A binder for this site on the ribonuclease P protein component from a Thermotogaceae bacterium faced a mixed chemical problem. Flexible, positively charged lysines and arginines surrounded a few hydrophobic side chains on a β-sheet. Such a surface offers both salt bridges and nonpolar contact, but each charged group that a binder covers must be compensated for the water it loses.

Target sequence: MKKHAFPKTQRLSKDSEFVQVLRRGKSIETPYFVLLYLENPYGNDRIGISVKKKFGNAVKRNRLKRWVREVFRTRGRRGKETGGAHFDMIILPRKKLSSRFEEMTFGEIAKPILECFEKVDRIARARDDAAHPILSE

The starting binder was a nanobody: QVQLVESGGGLVQAGDSLRLSCAASGRLYEILYMGWFRQAPGKERERVASISRDGDSIDYADSVKGRFTISRDNAKRTLYLQMNTLKPEDTAVYYCAAQDYDNDAYWGQGTQVTVSS

This is the structural model for those sequences.
Amino acid sequence: MKKHAFPKTQRLSKDSEFVQVLRRGKSIETPYFVLLYLENPYGNDRIGISVKKKFGNAVKRNRLKRWVREVFRTRGRRGKETGGAHFDMIILPRKKLSSRFEEMTFGEIAKPILECFEKVDRIARARDDAAHPILSE
Amino acid sequence: QVQLVESGGGLVQAGDSLRLSCAASGRLYEILYMGWFRQAPGKERERVASISRDGDSIDYADSVKGRFTISRDNAKRTLYLQMNTLKPEDTAVYYCAAQDYDNDAYWGQGTQVTVSS
């Protein structure tokens, strides 16, 4: 029995929700990834992954997808830290990662994946601060 | 995997306005930046304007600042260039361009703009 299954509620489900993030989502760029994100009303973040065929063969692409899901599932504190916005997200690996991926351990790839999620958290926090001024007269 | 088709070029008089359109199709979610470039006879292609996916980063060549406005309508998958106060020096073939997150570029066929004095 898997200890850390990827629950259905954390997965971007089928085509229409995935397409909405692709079409309407805002973007964050990092050296290895682009993250698309779109606010959702569901009370939790959800993740999808899109990997170009030119990134590598099916084994390589599926390994990256599994590692992204594992990092997302085990990232911890995000939902506890804010009572605010949650996002549907799609992570897109860049070709810079493709040339290095075979040589990287899970621990090495987990850091840049977590950085993407942390950037979304900062954006959510900045929006909440702007909408609710700390001091009112 | 991304196709771009320009329209709206033509012959106009100096001081006139013209609006170019670029219809985009294909895998547009991969595109982080779009822009307009132009090439006058005997000159190298130059950037005119660019806009980020989110619309929060816009840049213009110095020669067109204050006269040209780039915009995009994501629902219509269309990029625009509003060109006001046109000068004979703006005469060129104008190209729509897109750049994906891997820095690969996609180009339209171009549309001629001719500004007579």
């Amino acid at each position: 029995m898997k200890k850390h299954a990827f629950p259905k509620t954390q997965r971007l489900s089928k085509d229409s929700e995935f397409v909405q993030v692709l079409r309407r989502g805002k973007s964050i760029e990092t050296p290895y990834f682009v993250l698309l994100y779109l606010e959702n009303p569901y009370g939790n973040d959800r993740i999808g992954i899109s990997v170009k065929k030119k990134f590598g063969n099916a084994v390589k692409r599926n390994r990256l997808k599994r590692w992204v899901r594992e990092v997302f599932r085990t990232r911890g504190r995000r939902g506890k830290e804010t009572g605010g916005a949650h996002f549907d997200m799609i992570i897109l690996p860049r070709k810079k990662l493709s040339s290095r991926f075979e040589e990287m351990t899970f621990g090495e790839i987990a850091k840049p994946i977590l950085e993407c999620f942390e950037k979304v958290d900062r954006i959510a926090r900045a929006r909440d601060d702007a909408a609710h001024p700390i001091l009112s007269e | 995997q991304v196709q771009l088709v320009e329209s709206g070029g033509g012959l106009v008089q100096a001081g006139d306005s013209l609006r170019l359109s670029c219809a985009a199709s294909g895998r547009l979610y991969e595109i982080l930046y779009m822009g307009w470039f132009r090439q006058a006879p005997g000159k190298e292609r130059e950037r005119v304007a660019s806009i980020s996916r989110d619309g929060d980063s816009i840049d213009y060549a110095d020669s067109v600042k204050g006269r040209f406005t780039i915009s995009r309508d994501n629902a219509k998958r269309t990029l625009y260039l509003q060109m006001n106060t046109l000068k004979p020096e703006d005469t060129a073939v104008y190209y729509c361009a897109a750049q994906d997150y891997d820095n690969d570029a996609y180009w339209g066929q171009g549309t001629q703009v001719t500004v007579s004095s």

Residues are numbered sequentially along each chain, not by an antibody scheme. All structures and binding effects described here were computed, and none was measured in a laboratory.

In the starting model, the binder's CDR1 loop lay against target L22, E29, V34 and K52. CDR2 followed the target from L22 to S27, while CDR3 placed Y101 on the sheet and aspartates beside target K52 and K95. Each mutant was made from, and compared with, the best design at that point, called the baseline.

## Mutant 1: E30D+D54S

E30D+D54S was predicted to bind more weakly than the starting design. In CDR1, the shorter D30 preserved the salt bridge that E30 had made with target K52. In CDR2, D54 had rested against target K26 and hydrogen-bonded to the S27 backbone, whereas S54 only grazed G25 and K26. The lost hydrogen bond may have mattered, but the binder also moved, and the two mutations could not be separated.

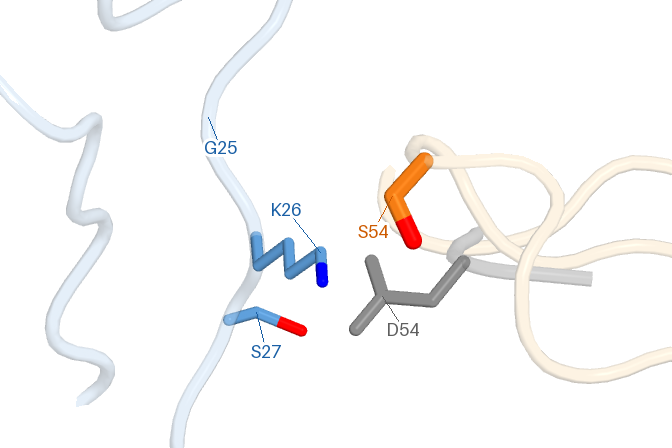
D54S beside target G25, K26 and S27, with the old side chain in gray, the new one in orange and target residues in blue. Throughout, dashed lines are the polar contacts of just the one model drawn; the text goes by what most predictions agree on, which may be fewer bonds.

## Mutant 2: Y29I+D54T

With Y29I+D54T, the modelled interaction became much weaker. Binder Y29 in CDR1 had leaned on target L22. Isoleucine is hydrophobic but has less reach, and threonine at 54 removed the negative charge beside target K26. The mutant could not be placed reliably on the target, so its new contacts were unknown.

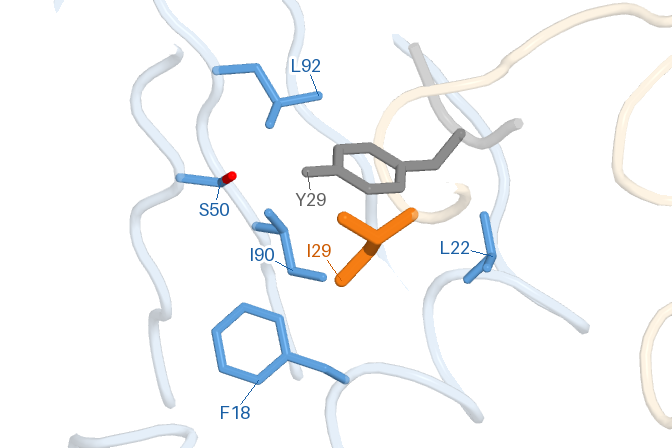
Y29I near target F18, L22 and L92.

## Mutant 3: Y29I+Y101Q

Y29I+Y101Q was predicted to be strongly deleterious. Binder Y101 had nestled among target V34, L92, K52 and R94, with its backbone hydrogen-bonded to R94. A tyrosine ring suits both hydrophobic residues and the carbon stems of basic ones, and glutamine offers much less of that surface. No dependable binding mode emerged, and Y29I could have shared the blame.

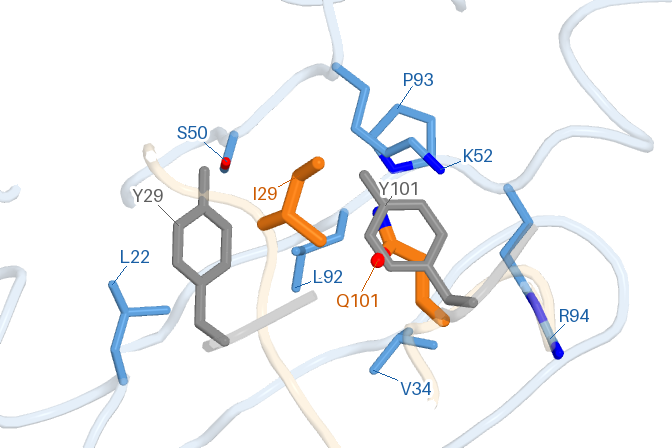
Y101Q+Y29I with target L22, V34, K52, L92 and R94.

## Mutant 4: Y101H+D104Q

Predicted binding fell sharply for Y101H+D104Q, both in CDR3. Histidine kept a ring at 101, though a smaller and more polar one, while glutamine removed the charge that D104 had paired with target K95. Either change might have loosened the loop, but the modelled complex was too uncertain to show how.

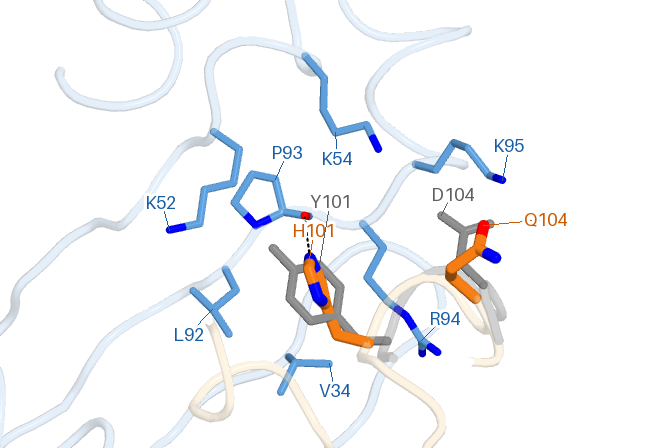
Y101H+D104Q with target V34, K52, L92, R94 and K95.

## Mutant 5: E30R+Y33L

The CDR1 mutant E30R+Y33L was predicted to bind far more weakly. Arginine put a positive charge where binder E30 had attracted target K52. Leucine lacked the hydroxyl of binder Y33, which had touched and hydrogen-bonded to target E29. Repulsion and a lost polar partner were plausible causes, although the mutant had no trustworthy placement in which to check them.

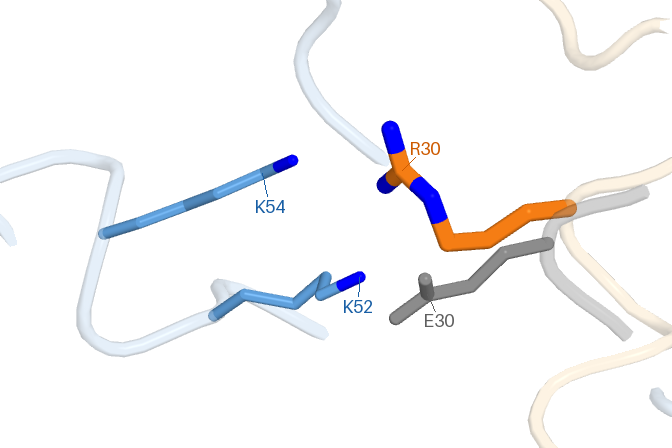
E30R near target K52 and K54.

## Mutant 6: R53Q+D54E

R53Q+D54E in CDR2 greatly weakened the modelled interaction. Binder R53 had touched target L36 and hydrogen-bonded to the backbone at L22 and G25. Glutamine is shorter and neutral, so it might have served those backbone oxygens less well, while glutamate moved the acid at 54 farther out. The binder's position was left unresolved.

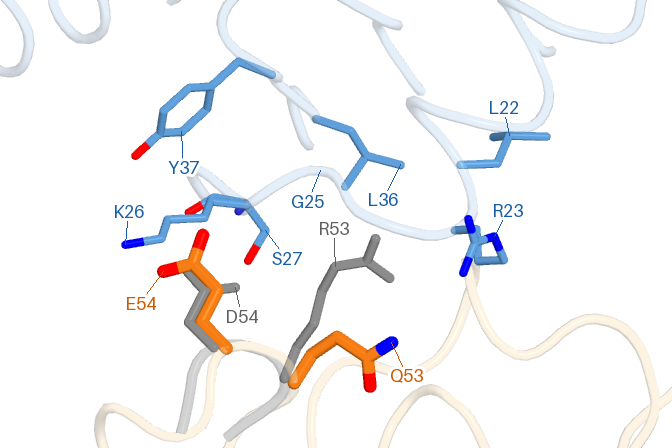
R53Q+D54E, laid onto the baseline's pose, beside target L22, G25, K26, S27 and L36.

## Mutant 7: L32N+D104Q

L32N+D104Q was predicted to be deleterious. In CDR1, L32 had lain against target E29 and V34, whereas N32 hydrogen-bonded to E29 and gave up V34. Binder Q104 found no lasting partner to replace target K95.

The binder repositioned, and its Y33 lost target E29. Its Y101 left target K52 and reached S27 and E29, while its D102 gained a salt bridge to target R94. The new polar contacts apparently did not repay what was lost.

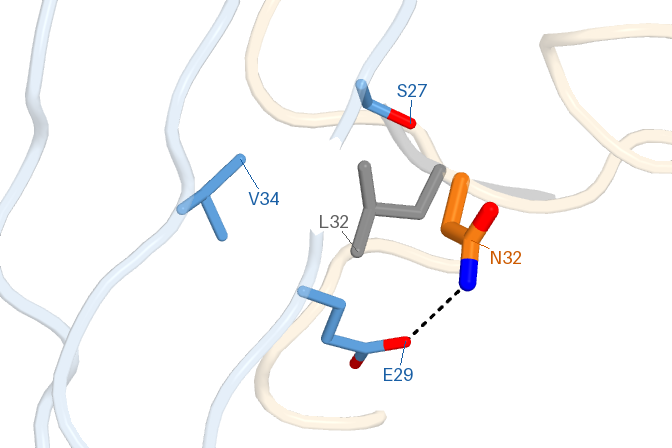
L32N beside target S27, E29 and V34.

## Mutant 8: L32V+Y101R

For L32V+Y101R, the prediction was much weaker binding. Valine shortened the binder side chain that had met target V34, and arginine replaced the Y101 ring with a positive charge near target K52 and R94. Poorer packing and repulsion were both reasonable explanations, but no credible arrangement of the complex was found.

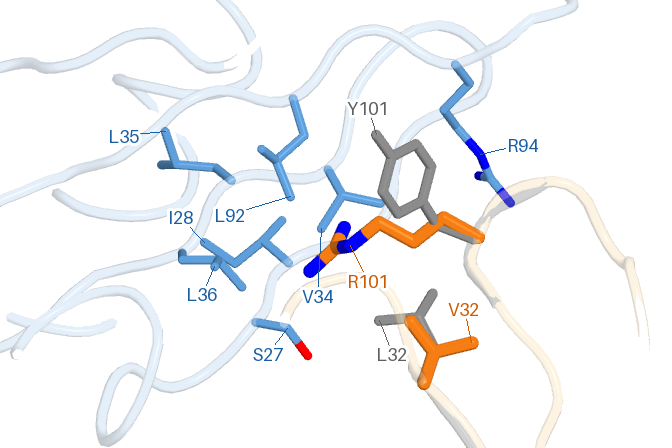
L32V+Y101R, laid onto the baseline's pose, near target V34, L36, L92 and R94.

## Mutant 9: R53K+D102N

The modelled interaction was far weaker with R53K+D102N. Binder D102 in CDR3 had formed a salt bridge with target K52 and had both touched and hydrogen-bonded to K95. Asparagine kept its shape without its charge, while lysine at 53 kept the charge with fewer hydrogen-bond donors. Both mutations looked conservative, yet together they left the binding mode uncertain. The starting design remained the baseline.

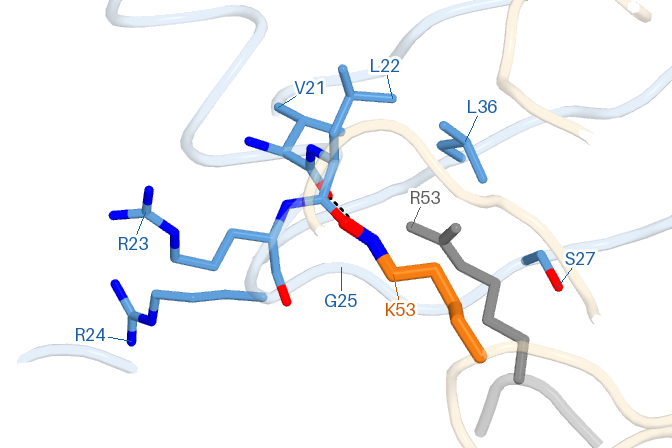
R53K near target L22, R23, G25 and L36.

## Mutant 10: D102Y+N103D

D102Y+N103D was predicted to bind more tightly. Binder Y102 surrendered the aspartate's salt bridge but spread across target K52, K54, F55, R94 and K95, and hydrogen-bonded to S98. Binder N103 had lacked a consistent partner, whereas D103 formed a salt bridge with target R94. The binder adjusted its position, and its Y101 lost contact with R94.

In effect, the loop's negative charge moved along by one residue, making room for a ring among the basic side chains. Either or both could have produced the gain. Both mutations were carried forward in the new baseline.

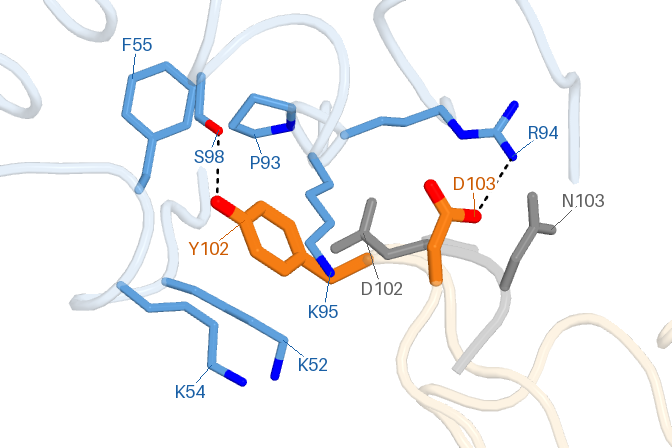
D102Y+N103D among target K52, K54, F55, R94, K95 and S98.

## Mutant 11: R53K+Y102N

R53K+Y102N was predicted to be highly deleterious. Binder K53 retained the arginine's hydrogen bonds to the target backbone at L22 and G25. N102, however, kept only target K52 from the tyrosine's broad footprint and added a hydrogen bond to the P93 backbone.

Elsewhere, binder Y101 left target V34 and K52 for L22, binder D54 lost the target S27 backbone, and binder D56 paired with target K26. The pattern suggested that the ring at 102 had helped seat CDR3.

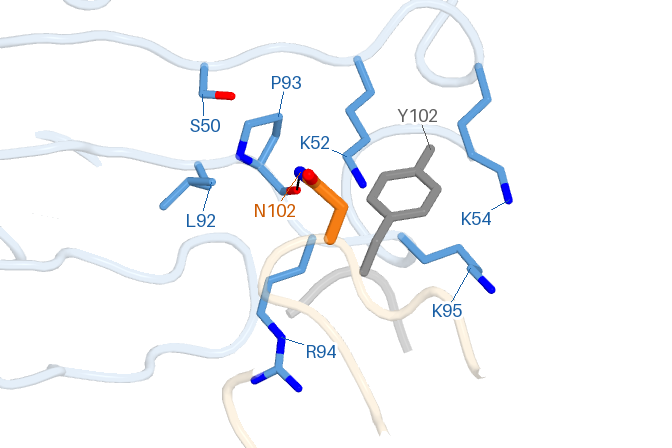
Y102N near target K52, K54, P93, R94 and K95.

## Mutant 12: R53K+D54F

With R53K+D54F, the modelled interaction grew stronger. The binder settled differently, and its K53 hydrogen-bonded to the target backbone at L22 and R23, where R53 had used L22 and G25. Binder F54 exchanged the aspartate's contacts with target K26 and S27 for contact with R24 and G25.

A flat ring can lie well against a glycine and an arginine stem, which may have helped. R53K had also appeared in mutants with much weaker predicted binding, so the gain could be assigned only to the pair. Both mutations joined the baseline.

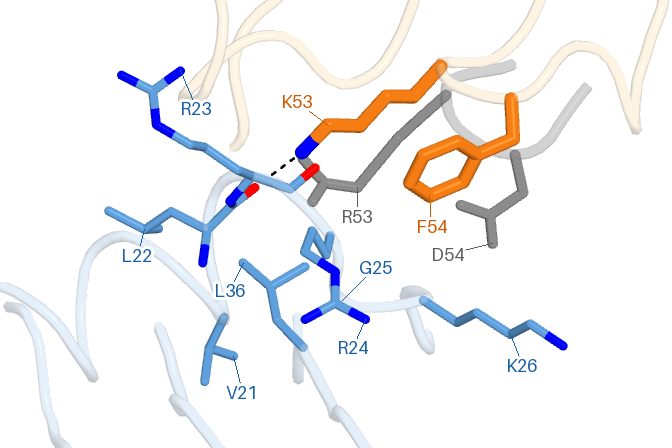
R53K+D54F beside target L22, R23, R24, G25 and K26.

## Mutant 13: K53R+Y102N

K53R+Y102N was predicted to bind much more weakly than this new baseline. The restored binder R53 made the same backbone hydrogen bonds to target L22 and R23 as lysine had. N102 touched only target K52, losing K54, F55, P93, R94, K95 and S98. Y102N had now accompanied a large predicted loss with either basic residue at 53, making the missing ring the likelier cause.

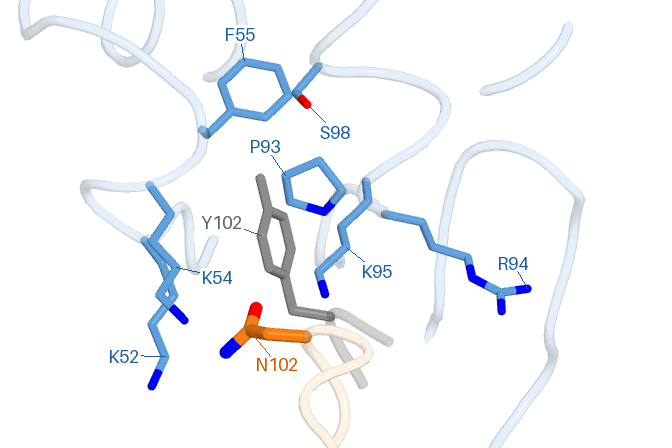
Y102N with target K52, K54, F55, P93, R94, K95 and S98.

## Mutant 14: L32F+D100S

L32F+D100S brought a large drop in predicted binding. Binder F32 lay against target S27 and E29 instead of V34, suggesting that the bulkier ring did not fit the leucine's place. In CDR3, D100 by now only brushed target K52, and S100 had no persistent contact.

Binder Y102 also lost its hydrogen bond to target S98, and binder D104 its salt bridge to target K95, although binder D103 came to touch K95. The disturbance thus extended beyond the mutated residues.

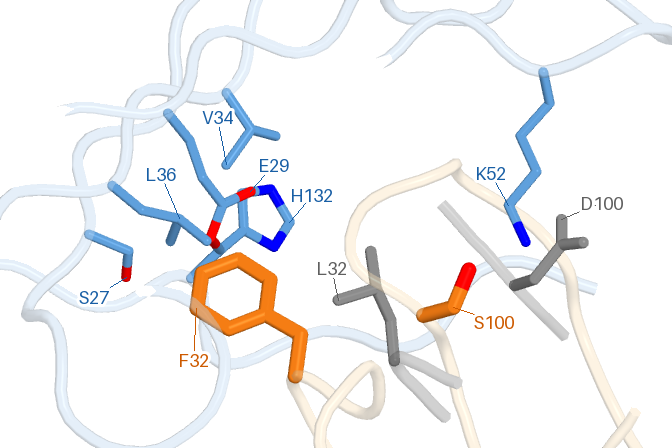
L32F+D100S near target S27, E29, V34 and K52.

## Mutant 15: Y29I+D104W

The modelled interaction weakened greatly with Y29I+D104W. Binder Y29 had rested on target L22 and R23, but I29 only skimmed V19, L22 and R23. Binder D104 had formed salt bridges with target K54 and K95, whereas W104 engaged nothing consistently.

Binder D103 lost target R94 as well. New contacts from binder L32 to target L36, and from binder Y102 to the target K54 and K95 backbone, apparently failed to compensate. A ring beside basic residues was no guarantee of useful packing.

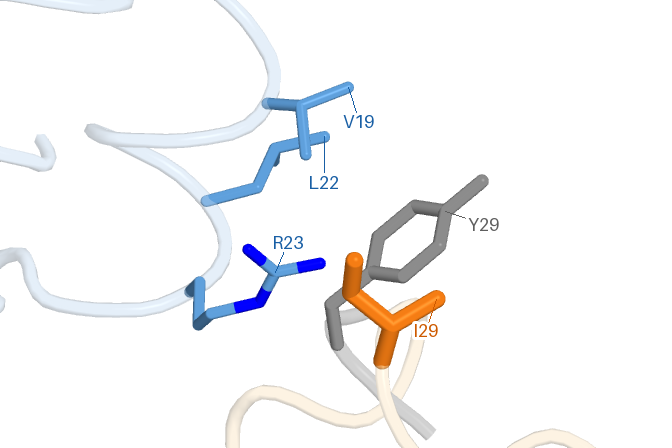
Y29I beside target V19, L22 and R23.

## Mutant 16: Y102D+D103G

Y102D+D103G was predicted to be severely deleterious. It removed the binder's broadly engaged tyrosine and its salt bridge to target R94, and glycine may also have made CDR3 more flexible. Restoring the original aspartate at 102 did not make up for this, and the mutant could not be positioned with confidence.

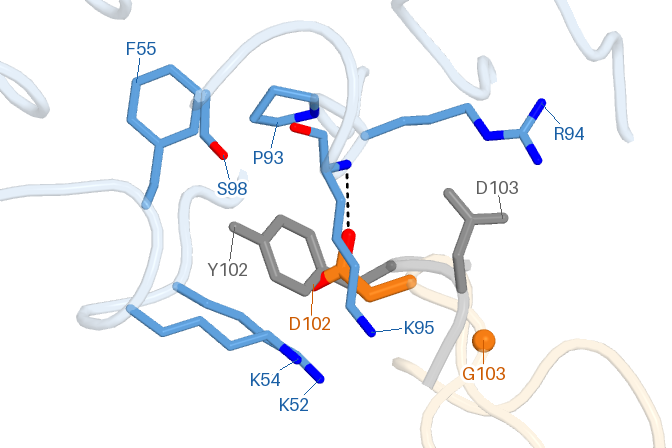
Y102D+D103G near target K52, K54, F55, R94, K95 and S98.

## The resulting design and its lessons

The best design was mutant 12, which carried R53K+D54F+D102Y+N103D. It was predicted to bind far more tightly than the starting nanobody, with moderate confidence in the modelled interface.

Final sequence: QVQLVESGGGLVQAGDSLRLSCAASGRLYEILYMGWFRQAPGKERERVASISKFGDSIDYADSVKGRFTISRDNAKRTLYLQMNTLKPEDTAVYYCAAQDYYDDAYWGQGTQVTVSS

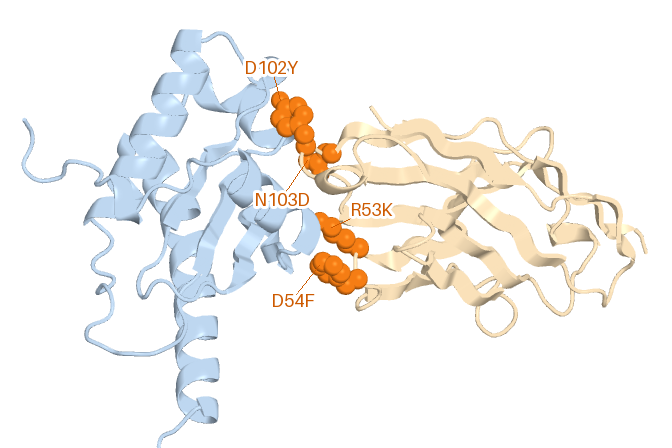
The final complex, with the target in pale blue, the binder in pale orange and side chains that differ from the start as orange spheres.

Because mutations always came in pairs, the preferences at individual positions remained inferences. The predictions favored aromatic rings in CDR3: binder Y101 against target V34, K52 and L92, and binder Y102 across the patch around target K54, F55, R94 and K95. They also favored acids alongside those rings, with binder E30 facing target K52, binder D103 facing target R94, and binder D104 facing target K54 and K95.

In CDR2, the favored combination was lysine at 53, donating hydrogen bonds to the target backbone at L22 and R23, with phenylalanine at 54 over target R24 and G25. In CDR1, the predictions supported keeping Y29 against target L22 and R23, L32 against target V34, and Y33 hydrogen-bonded to target E29.

The predictions disfavored mutants that replaced these tyrosines with smaller or charged residues, altered the size or polarity of binder L32, removed the acid at 104, or placed a positive charge near target K52. Overall, they favored a binder that covered the nonpolar parts of this basic site with well-fitted rings and met its charged tips with acids.